# Fitting a minibinder to a winged helix domain

How does a small protein grip a surface that mixes charge, polar groups and aromatic rings? The site here offers lysines, asparagines, tyrosines and a phenylalanine, spread over helices, strands and loops. Burying a polar group means taking away its water, so a binder has to balance close packing against the need to supply new partners.

The target is an ArnR1-like winged helix-turn-helix domain-containing protein from Stygiolobus, possibly just one domain of it. All structures and binding effects here are computational predictions, with no experimental measurements behind them.

Target sequence: MTKKRSTAEIIYSILNACRERTNKTKIMYASALNFAELKKYLDILVKSGYLKEENEGKNSYYVISESGNRLLQILEKYVHLLHEKEELESQLGDVLSKFRE

Starting binder, 90 residues: DEEFTEEQLEIARSIIKVLEENGVDLEIRKNGVIVRFEKDGEPIELVLDFKRADSREDLARFDDVLQELLDKHGFSDDDDALFLDILMNQ

Computed backbone of the complex, before any changes:
């Protein structure tokens, strides 16, 4: 669970990378996705209206939309809470391990 | 881990050839790539460690060089992204 990124964390990384107009490769390394995964997420996010796609010849550029920005604000809070939860779970695990011996 | 098709690998090999013909040397290592080229008479070395986030600036600089050369040779940004994906997976 905590070792594999959730869909929400992946979408957060993509939208965050697109705060300014950017290209596919910069999104790929910011999100740590492979090429096939990246194409799937970008297609969904553009079709859902969270990203704007601008094609210039053989190149595509992306920038977050207004609705994407609202989603990003929610995702920032969600990711922050998720990391706080994971940290607390780790601290609790350390304490509880002392009582097993 | 998804295997790359032979067509995808041929694209990567074609890109490597374009880079070499234009003075961009790639040294592939277990954990990343060292990119060497010359700009304005000065040697440039970019160290791309795909397992570390702190190589982001060098990745962006390499992507800019790669995109410029690939545009001139008729490649798309899909080819650019594919090439970087192949490098990231060694």
């Amino acid at each position: 669970m905590t070792k594999k990124r959730s869909t929400a964390e992946i979408i957060y990384s993509i939208l965050n990378a697109c705060r300014e107009r950017t290209n596919k490769t910069k999104i790929m390394y910011a999100s740590a996705l492979n090429f096939a995964e990246l194409k799937k997420y970008l297609d969904i996010l553009v079709k859902s209206g969270y990203l704007k796609e601008e094609n210039e010849g053989k190149n595509s550029y992306y920038v977050i939309s207004e609705s994407g920005n609202r989603l990003l604000q929610i995702l920032e809070k969600y990711v922050h809470l998720l990391h706080e939860k994971e940290e607390l779970e780790s601290q609790l695990g350390d304490v509880l391990s002392k009582f097993r011996e | 881990d998804e295997e790359f098709t032979e067509e995808q690998l041929e694209i990567a090999r074609s890109i490597i050839k374009v880079l070499e013909e234009n003075g961009v040397d790639l040294e592939i290592r277990k954990n990343g790539v060292i990119v060497r080229f010359e700009k304005d008479g000065e040697p440039i070395e970019l160290v791309l460690d795909f397992k570390r986030a702190d190589s982001r600036e060098d990745l962006a600089r390499f992507d800019d060089v790669l995109q410029e050369l690939l545009d001139k040779h008729g490649f798309s940004d899909d080819d650019d992204a594919l090439f970087l994906d192949i490098l990231m997976n060694q």

Each step makes one or more replacements in the incumbent, the best binder so far, and is compared with it.

## Step 1: L59F

Problem: Is L59F predicted to favour binding or disfavour it?

Solution: It is predicted to favour it, and is carried forward. Leu59, in the binder's second helix, touches only the target's Tyr29. Phenylalanine also reaches Thr25 and Lys26, so its broad ring probably covers this patch more fully. The binder's Asp49 backbone and Phe50 side chain now engage Tyr29 too.

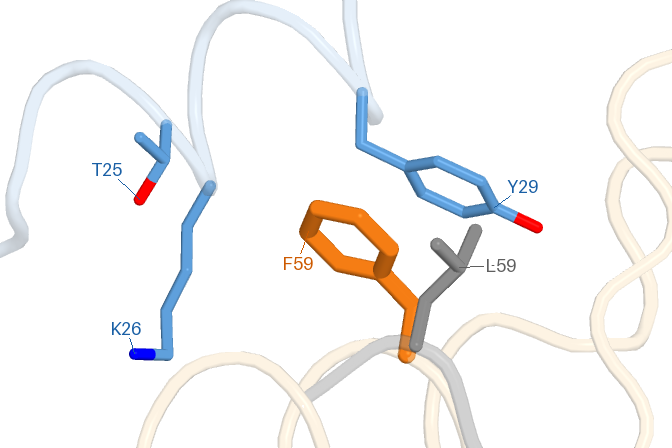
L59F beside the target's Thr25, Lys26 and Tyr29, with the old side chain gray, the new one orange and target residues blue. In every panel, a dashed line is a polar contact in that particular model; a bond that most other predictions lack is treated as absent in the text.

## Step 2: D77E+D78N

Problem: Is predicted binding preserved in the D77E+D78N variant?

Solution: No, it falls sharply, and the variant cannot be placed reliably on the target. In the incumbent, both third-helix aspartates form salt bridges with the target's Lys24, and Asp77 also hydrogen-bonds along the target's Lys58 to Ser60. Lengthening one acid and neutralising the other may upset this network, though the pair cannot separate the effects.

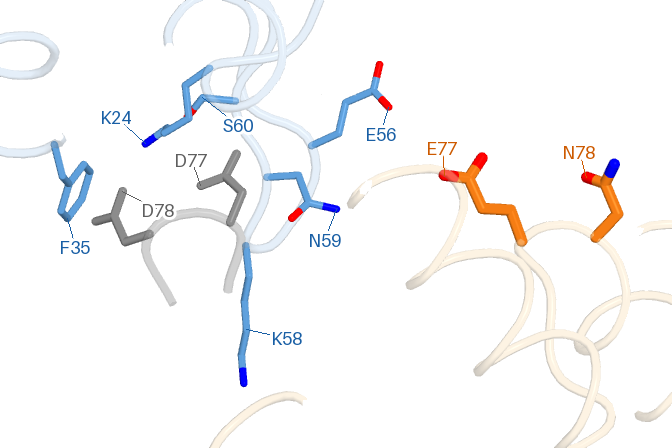
D77E+D78N laid onto the earlier pose, near the target's Lys24, Phe35, Lys58, Asn59 and Ser60.

## Step 3: Q67E

Problem: True or false: the Q67E variant is predicted to outbind the incumbent.

Solution: False, it is expected to underperform. Glutamate keeps this second-helix position's hydrogen bonds to the target's Asn23 and Tyr61, but the binder's Asp71 loses its bond to the target's Asn59. Another negative charge may be unwelcome on an already acidic helix face.

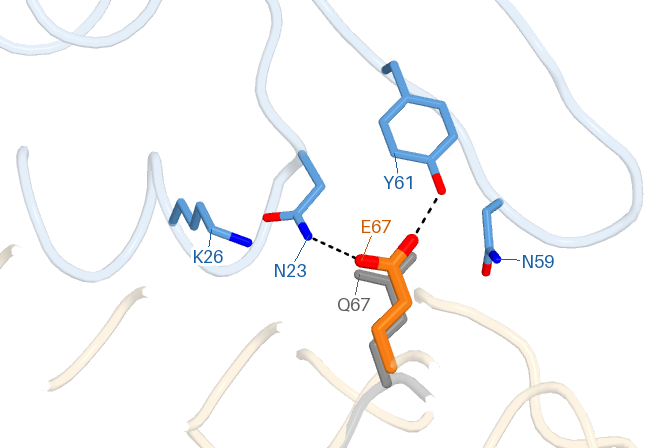
Q67E with the target's Asn23, Lys26, Asn59 and Tyr61.

## Step 4: F59I

Problem: In predicted binding, is F59I an improvement or a regression?

Solution: A regression. Like the original leucine, isoleucine reaches the target's Tyr29 but misses Thr25 and Lys26. The backbone hydrogen bond from the binder's Asp49 to Tyr29 also goes. Being hydrophobic seems insufficient here without the ring's reach.

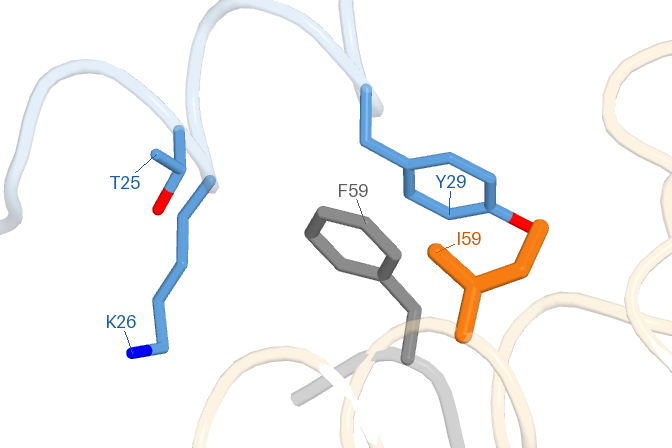
F59I beside the target's Thr25, Lys26 and Tyr29.

## Step 5: R56Q+L82I

Problem: Does R56Q+L82I impair predicted binding?

Solution: No, it improves it, and both replacements join the incumbent. In the second helix, glutamine keeps arginine's contact with the target's Tyr29 and adds Ala30. In the third, isoleucine rests against the target's Phe35 as leucine does. Shedding a positive charge may suit this lysine-rich site, but neither replacement can be credited alone.

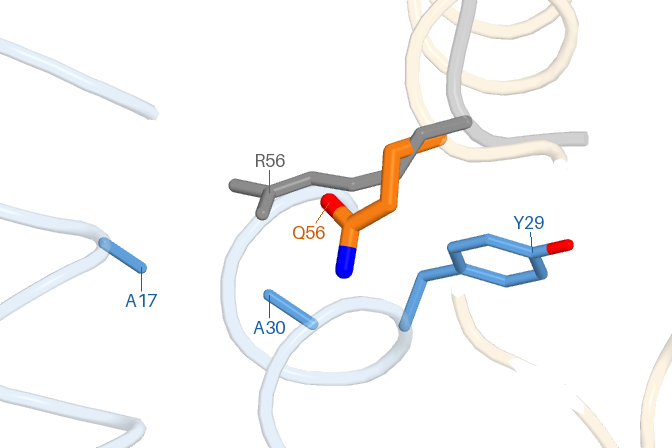
R56Q with the target's Ala17, Tyr29 and Ala30.

## Step 6: D63Y

Problem: Does D63Y make the modelled binder stickier?

Solution: No, it is predicted to be less sticky. Asp63, in the binder's second helix, hydrogen-bonds to the target's Asn23 and Thr25 and forms a salt bridge with Lys26. Tyrosine lies against the same residues without those bonds, and the binder's Gln67 lets go of Asn23. Packing appears to be a poor substitute for the carboxylate.

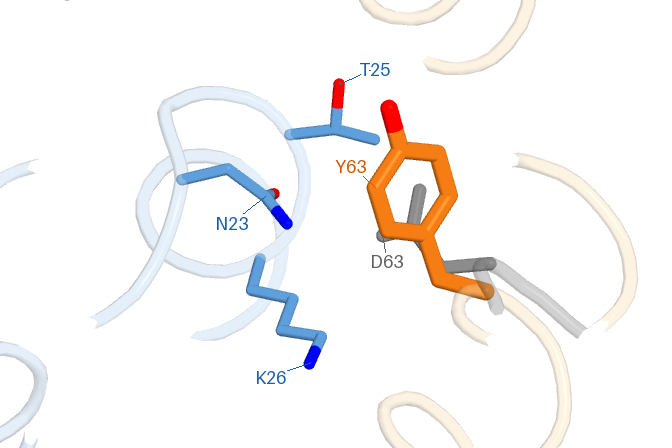
D63Y among the target's Asn23, Thr25 and Lys26.

## Step 7: S55V+S76N

Problem: Is S55V+S76N expected to favour binding or disfavour it?

Solution: It is expected to disfavour it strongly. Both are loop positions in the binder. Valine trades Ser55's hydrogen bond to the target's Tyr29 for contact with Ala30, while Asn76 leans on the target's Lys58 as serine does. The lost hydroxyl or an altered loop shape may matter, but the contacts hardly explain so large a drop.

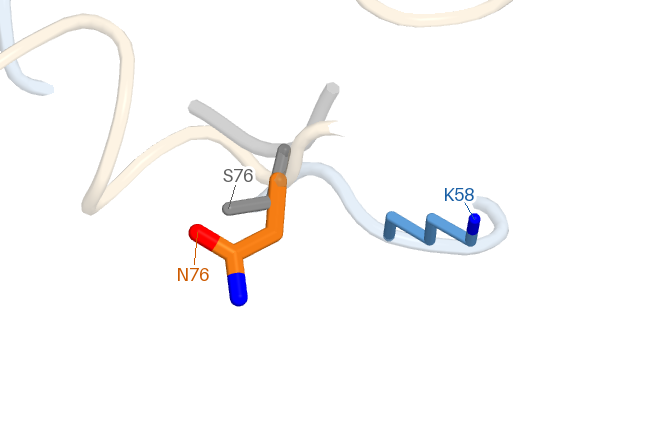
S76N next to the target's Lys58.

## Step 8: D63V

Problem: Is binding preserved in the modelled D63V variant?

Solution: No, the prediction is for reduced binding. Valine touches the target's Thr25 and Lys26, but its side chain offers no hydrogen bond or charge, and the binder's Phe59 slips off Lys26. New contacts elsewhere do not compensate. With small and large substitutes both falling short, the missing carboxylate is the likelier cause than size.

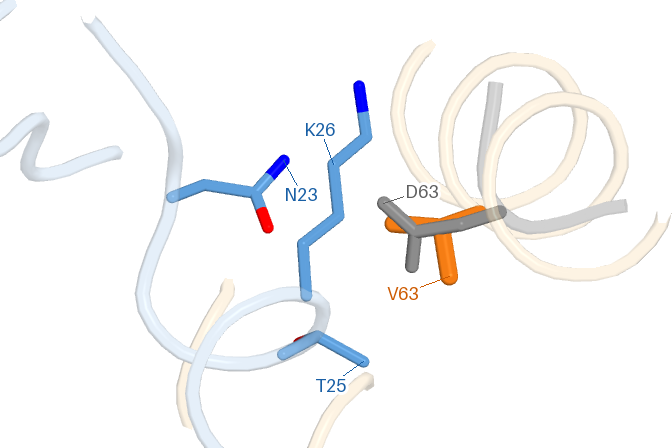
D63V with the target's Asn23, Thr25 and Lys26.

## Step 9: D63L+D77A

Problem: True or false: the D63L+D77A variant is predicted to outbind the incumbent.

Solution: False, it is predicted to fall far behind, with no dependable bound arrangement. The replacements remove the acids that pair with the target's Lys26 and Lys24, respectively. Weakening the polar anchors of both contacting helices at once is a plausible cause, although the share of each is unknown.

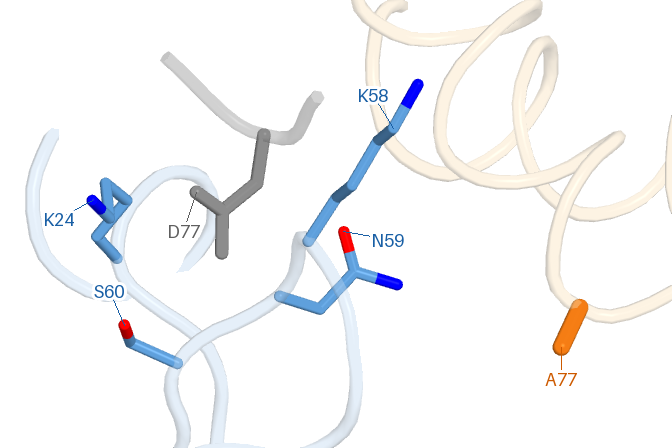
D77A laid onto the earlier pose, beside the target's Lys24, Lys58, Asn59 and Ser60.

## Step 10: F75K+S76P

Problem: Is F75K+S76P a predicted improvement or regression in binding?

Solution: A large regression, leaving the binder's placement uncertain. In the incumbent's loop before the third helix, Phe75 just grazes the target's Lys58 and Ser76 rests against it. A new lysine could repel Lys58, and proline could distort the backbone leading into the binder's Asp77. Either or both might be responsible.

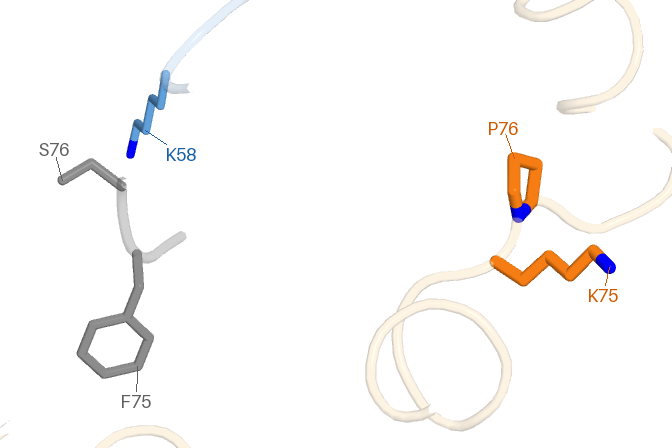
F75K+S76P laid onto the earlier pose, near the target's Lys58.

## Step 11: Q56W+F75E

Problem: Does Q56W+F75E impair binding in the prediction?

Solution: Yes, predicted binding is severely impaired, and no trustworthy complex emerges. Tryptophan may crowd the spot where the binder's Gln56 meets the target's Tyr29 and Ala30. Alternatively, since the binder's Phe75 has so little target contact, it may support the binder's own fold, a role that a charged side chain would fill poorly.

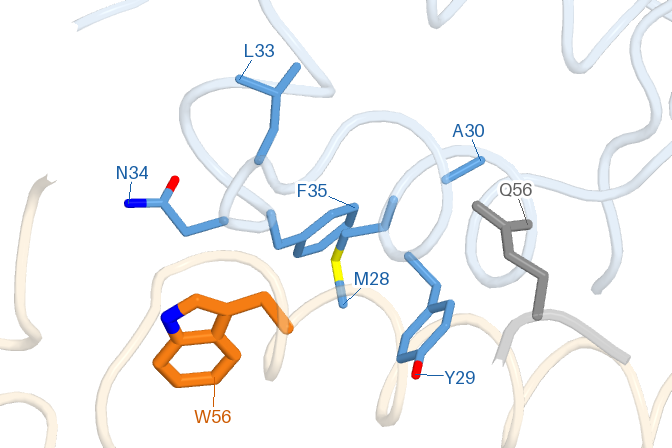
Q56W laid onto the earlier pose, near the target's Met28, Tyr29, Ala30 and Phe35.

## Step 12: F50W+A60N

Problem: Is F50W+A60N expected to make the binder stickier?

Solution: Yes, it is predicted to be stickier, and this variant becomes the incumbent. Loop residue 50 still lies against the target's Tyr29, now with a larger ring, and second-helix residue 60 still meets the target's Lys26, now with an amide. The binder's Arg52 gains a backbone hydrogen bond to Tyr29. Fuller coverage may explain the gain, which belongs to the pair.

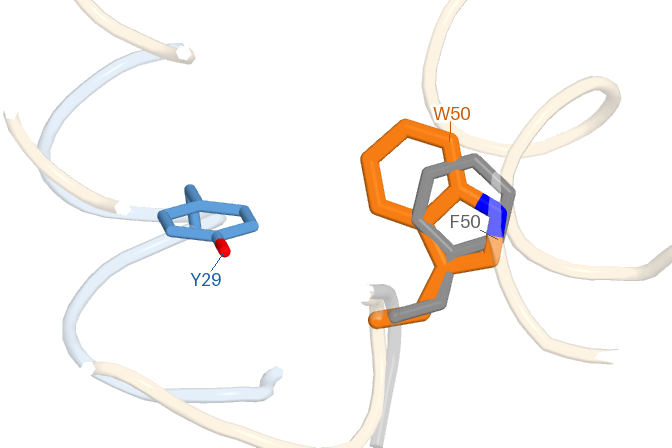
F50W against the target's Tyr29.

## Step 13: A81M

Problem: Does A81M favour or disfavour computed binding?

Solution: It disfavours it. Ala81, in the binder's third helix, touches only the target's Phe35, whereas methionine also reaches Lys24, Thr25 and Met28. However, the binder's Asp77 no longer nestles against Lys24. The longer side chain may be crowding that polar junction, so more contact need not mean a better fit.

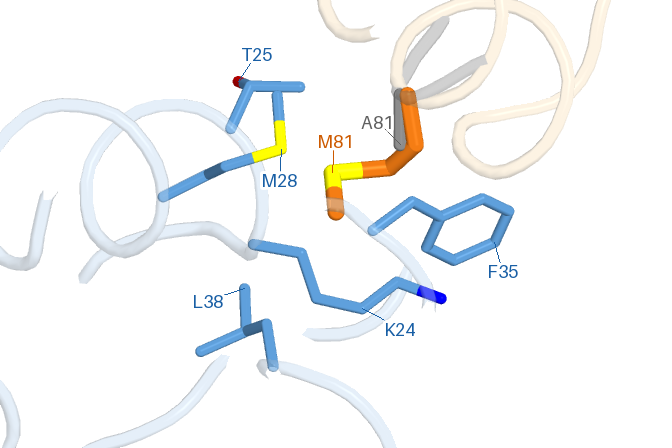
A81M amid the target's Lys24, Thr25, Met28, Phe35 and Leu38.

## Step 14: R52K

Problem: Is predicted binding preserved in the R52K variant?

Solution: Yes, essentially preserved, so the incumbent stays. Lysine keeps this loop position's charge but makes no lasting target contact. The backbone hydrogen bond from the binder's Arg52 to the target's Tyr29 therefore seems dispensable.

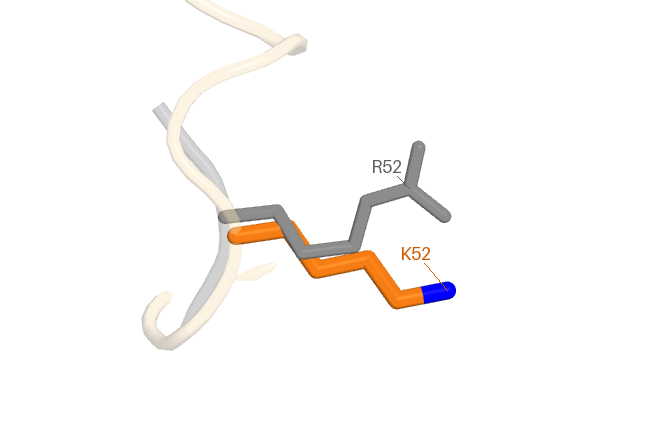
R52K, with no target residue close enough to be drawn.

## Step 15: G74A+D80T

Problem: True or false: the G74A+D80T variant is expected to outbind the incumbent.

Solution: False, the two roughly tie in the prediction, and the pair is not kept. Alanine preserves the loop's backbone hydrogen bond to the target's Lys58, and third-helix Thr80 touches the target's Thr25 as aspartate does. The binder's Gln67 switches its hydrogen bonding from the target's Asn23 and Tyr61 to Thr25, apparently at little net cost.

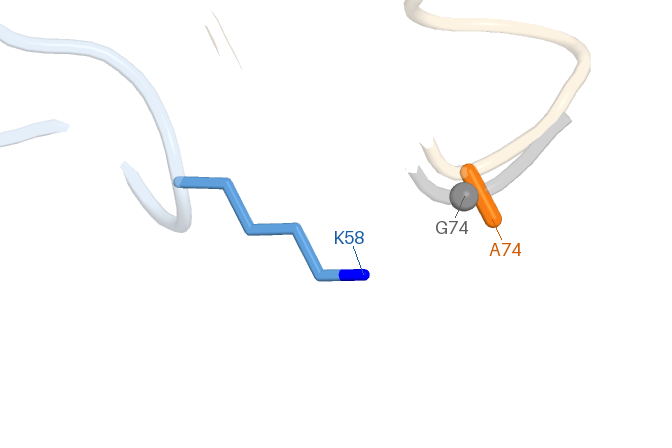
G74A beside the target's Lys58.

## Step 16: D63F+D71E

Problem: For modelled binding, is D63F+D71E an improvement or a regression?

Solution: A large regression. The binder's Phe63 touches only the target's Thr25, giving up aspartate's hydrogen bonds and its salt bridge to Lys26. Further along the helix, Glu71 retains the bond to the target's Asn59. Earlier steps make position 63 the main suspect, though the longer acid may add to the loss.

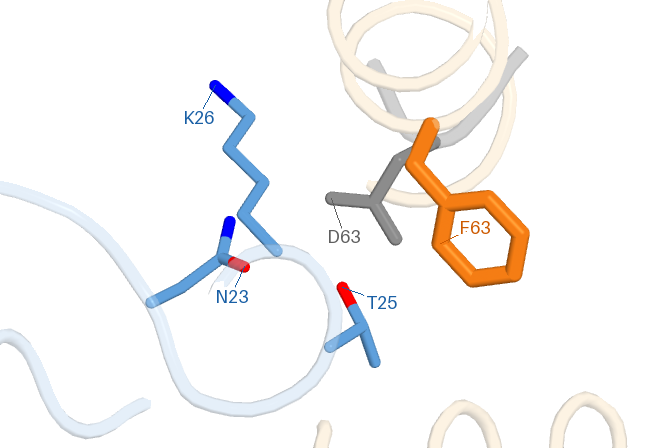
D63F with the target's Asn23, Thr25 and Lys26.

## Step 17: F75M+D78N

Problem: Is F75M+D78N predicted to impair binding?

Solution: No, predicted binding is left about intact, though the incumbent is not displaced. The binder's Met75 remains hydrophobic and only brushes the target's Lys58. Asn78 stays against the target's Phe35 and turns the salt bridge with Lys24 into a hydrogen bond. This tolerance suggests that D77E is the more damaging replacement in step 2, although the backgrounds differ.

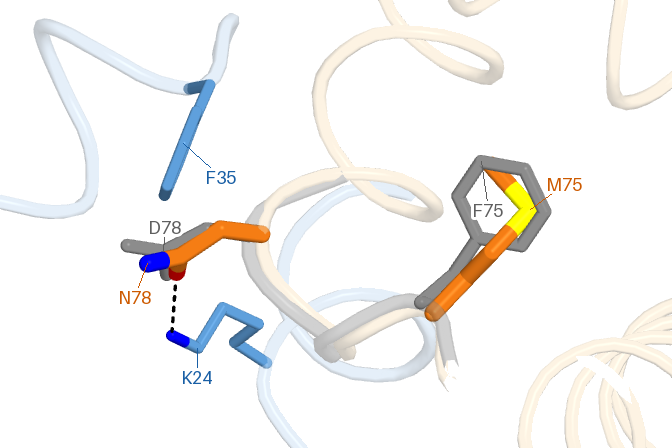
F75M+D78N with the target's Lys24 and Phe35.

## The resulting binder

The best design overall comes from step 12 and carries F50W+R56Q+L59F+A60N+L82I. It is predicted to bind far better than the starting binder, with a confidently modelled interface.

Final sequence: DEEFTEEQLEIARSIIKVLEENGVDLEIRKNGVIVRFEKDGEPIELVLDWKRADSQEDFNRFDDVLQELLDKHGFSDDDDAIFLDILMNQ

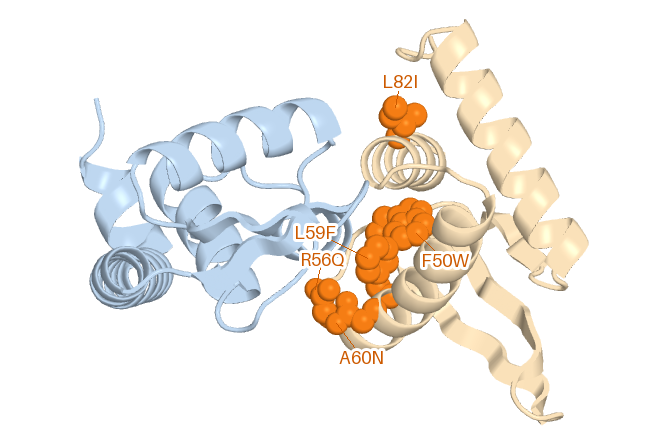
The final complex, with the target pale blue, the binder pale orange and side chains that differ from the start as orange spheres.

## What this target wants

The predictions favour aromatic cover around the target's Tyr29. The clearest case is the binder's Phe59, which also spans the target's Thr25 and Lys26 where leucine and isoleucine do not. Binder residues Trp50, Gln56 and Asn60 extend this cover, and Ile82 meets the target's Phe35, but each has support only as part of a pair.

They also favour short acids facing the target's lysines. The binder's Asp63 serves the target's Asn23, Thr25 and Lys26, and every variant replacing it fares worse. The binder's Asp77 links the target's Lys24 to the stretch from Lys58 to Ser60 and looks similarly important, though it is never changed alone. Binder position 67 prefers neutral glutamine to glutamate, and 81 prefers small alanine to methionine. Positions 52, 74, 78 and 80 appear to tolerate modest changes.

The predictions argue against trading the anchoring aspartates for hydrophobic contact or adding bulk beside the target's Lys24. More tentatively, since the evidence comes from paired replacements, they favour keeping the binder's position 75 hydrophobic and leaving its Ser55 and Ser76 alone.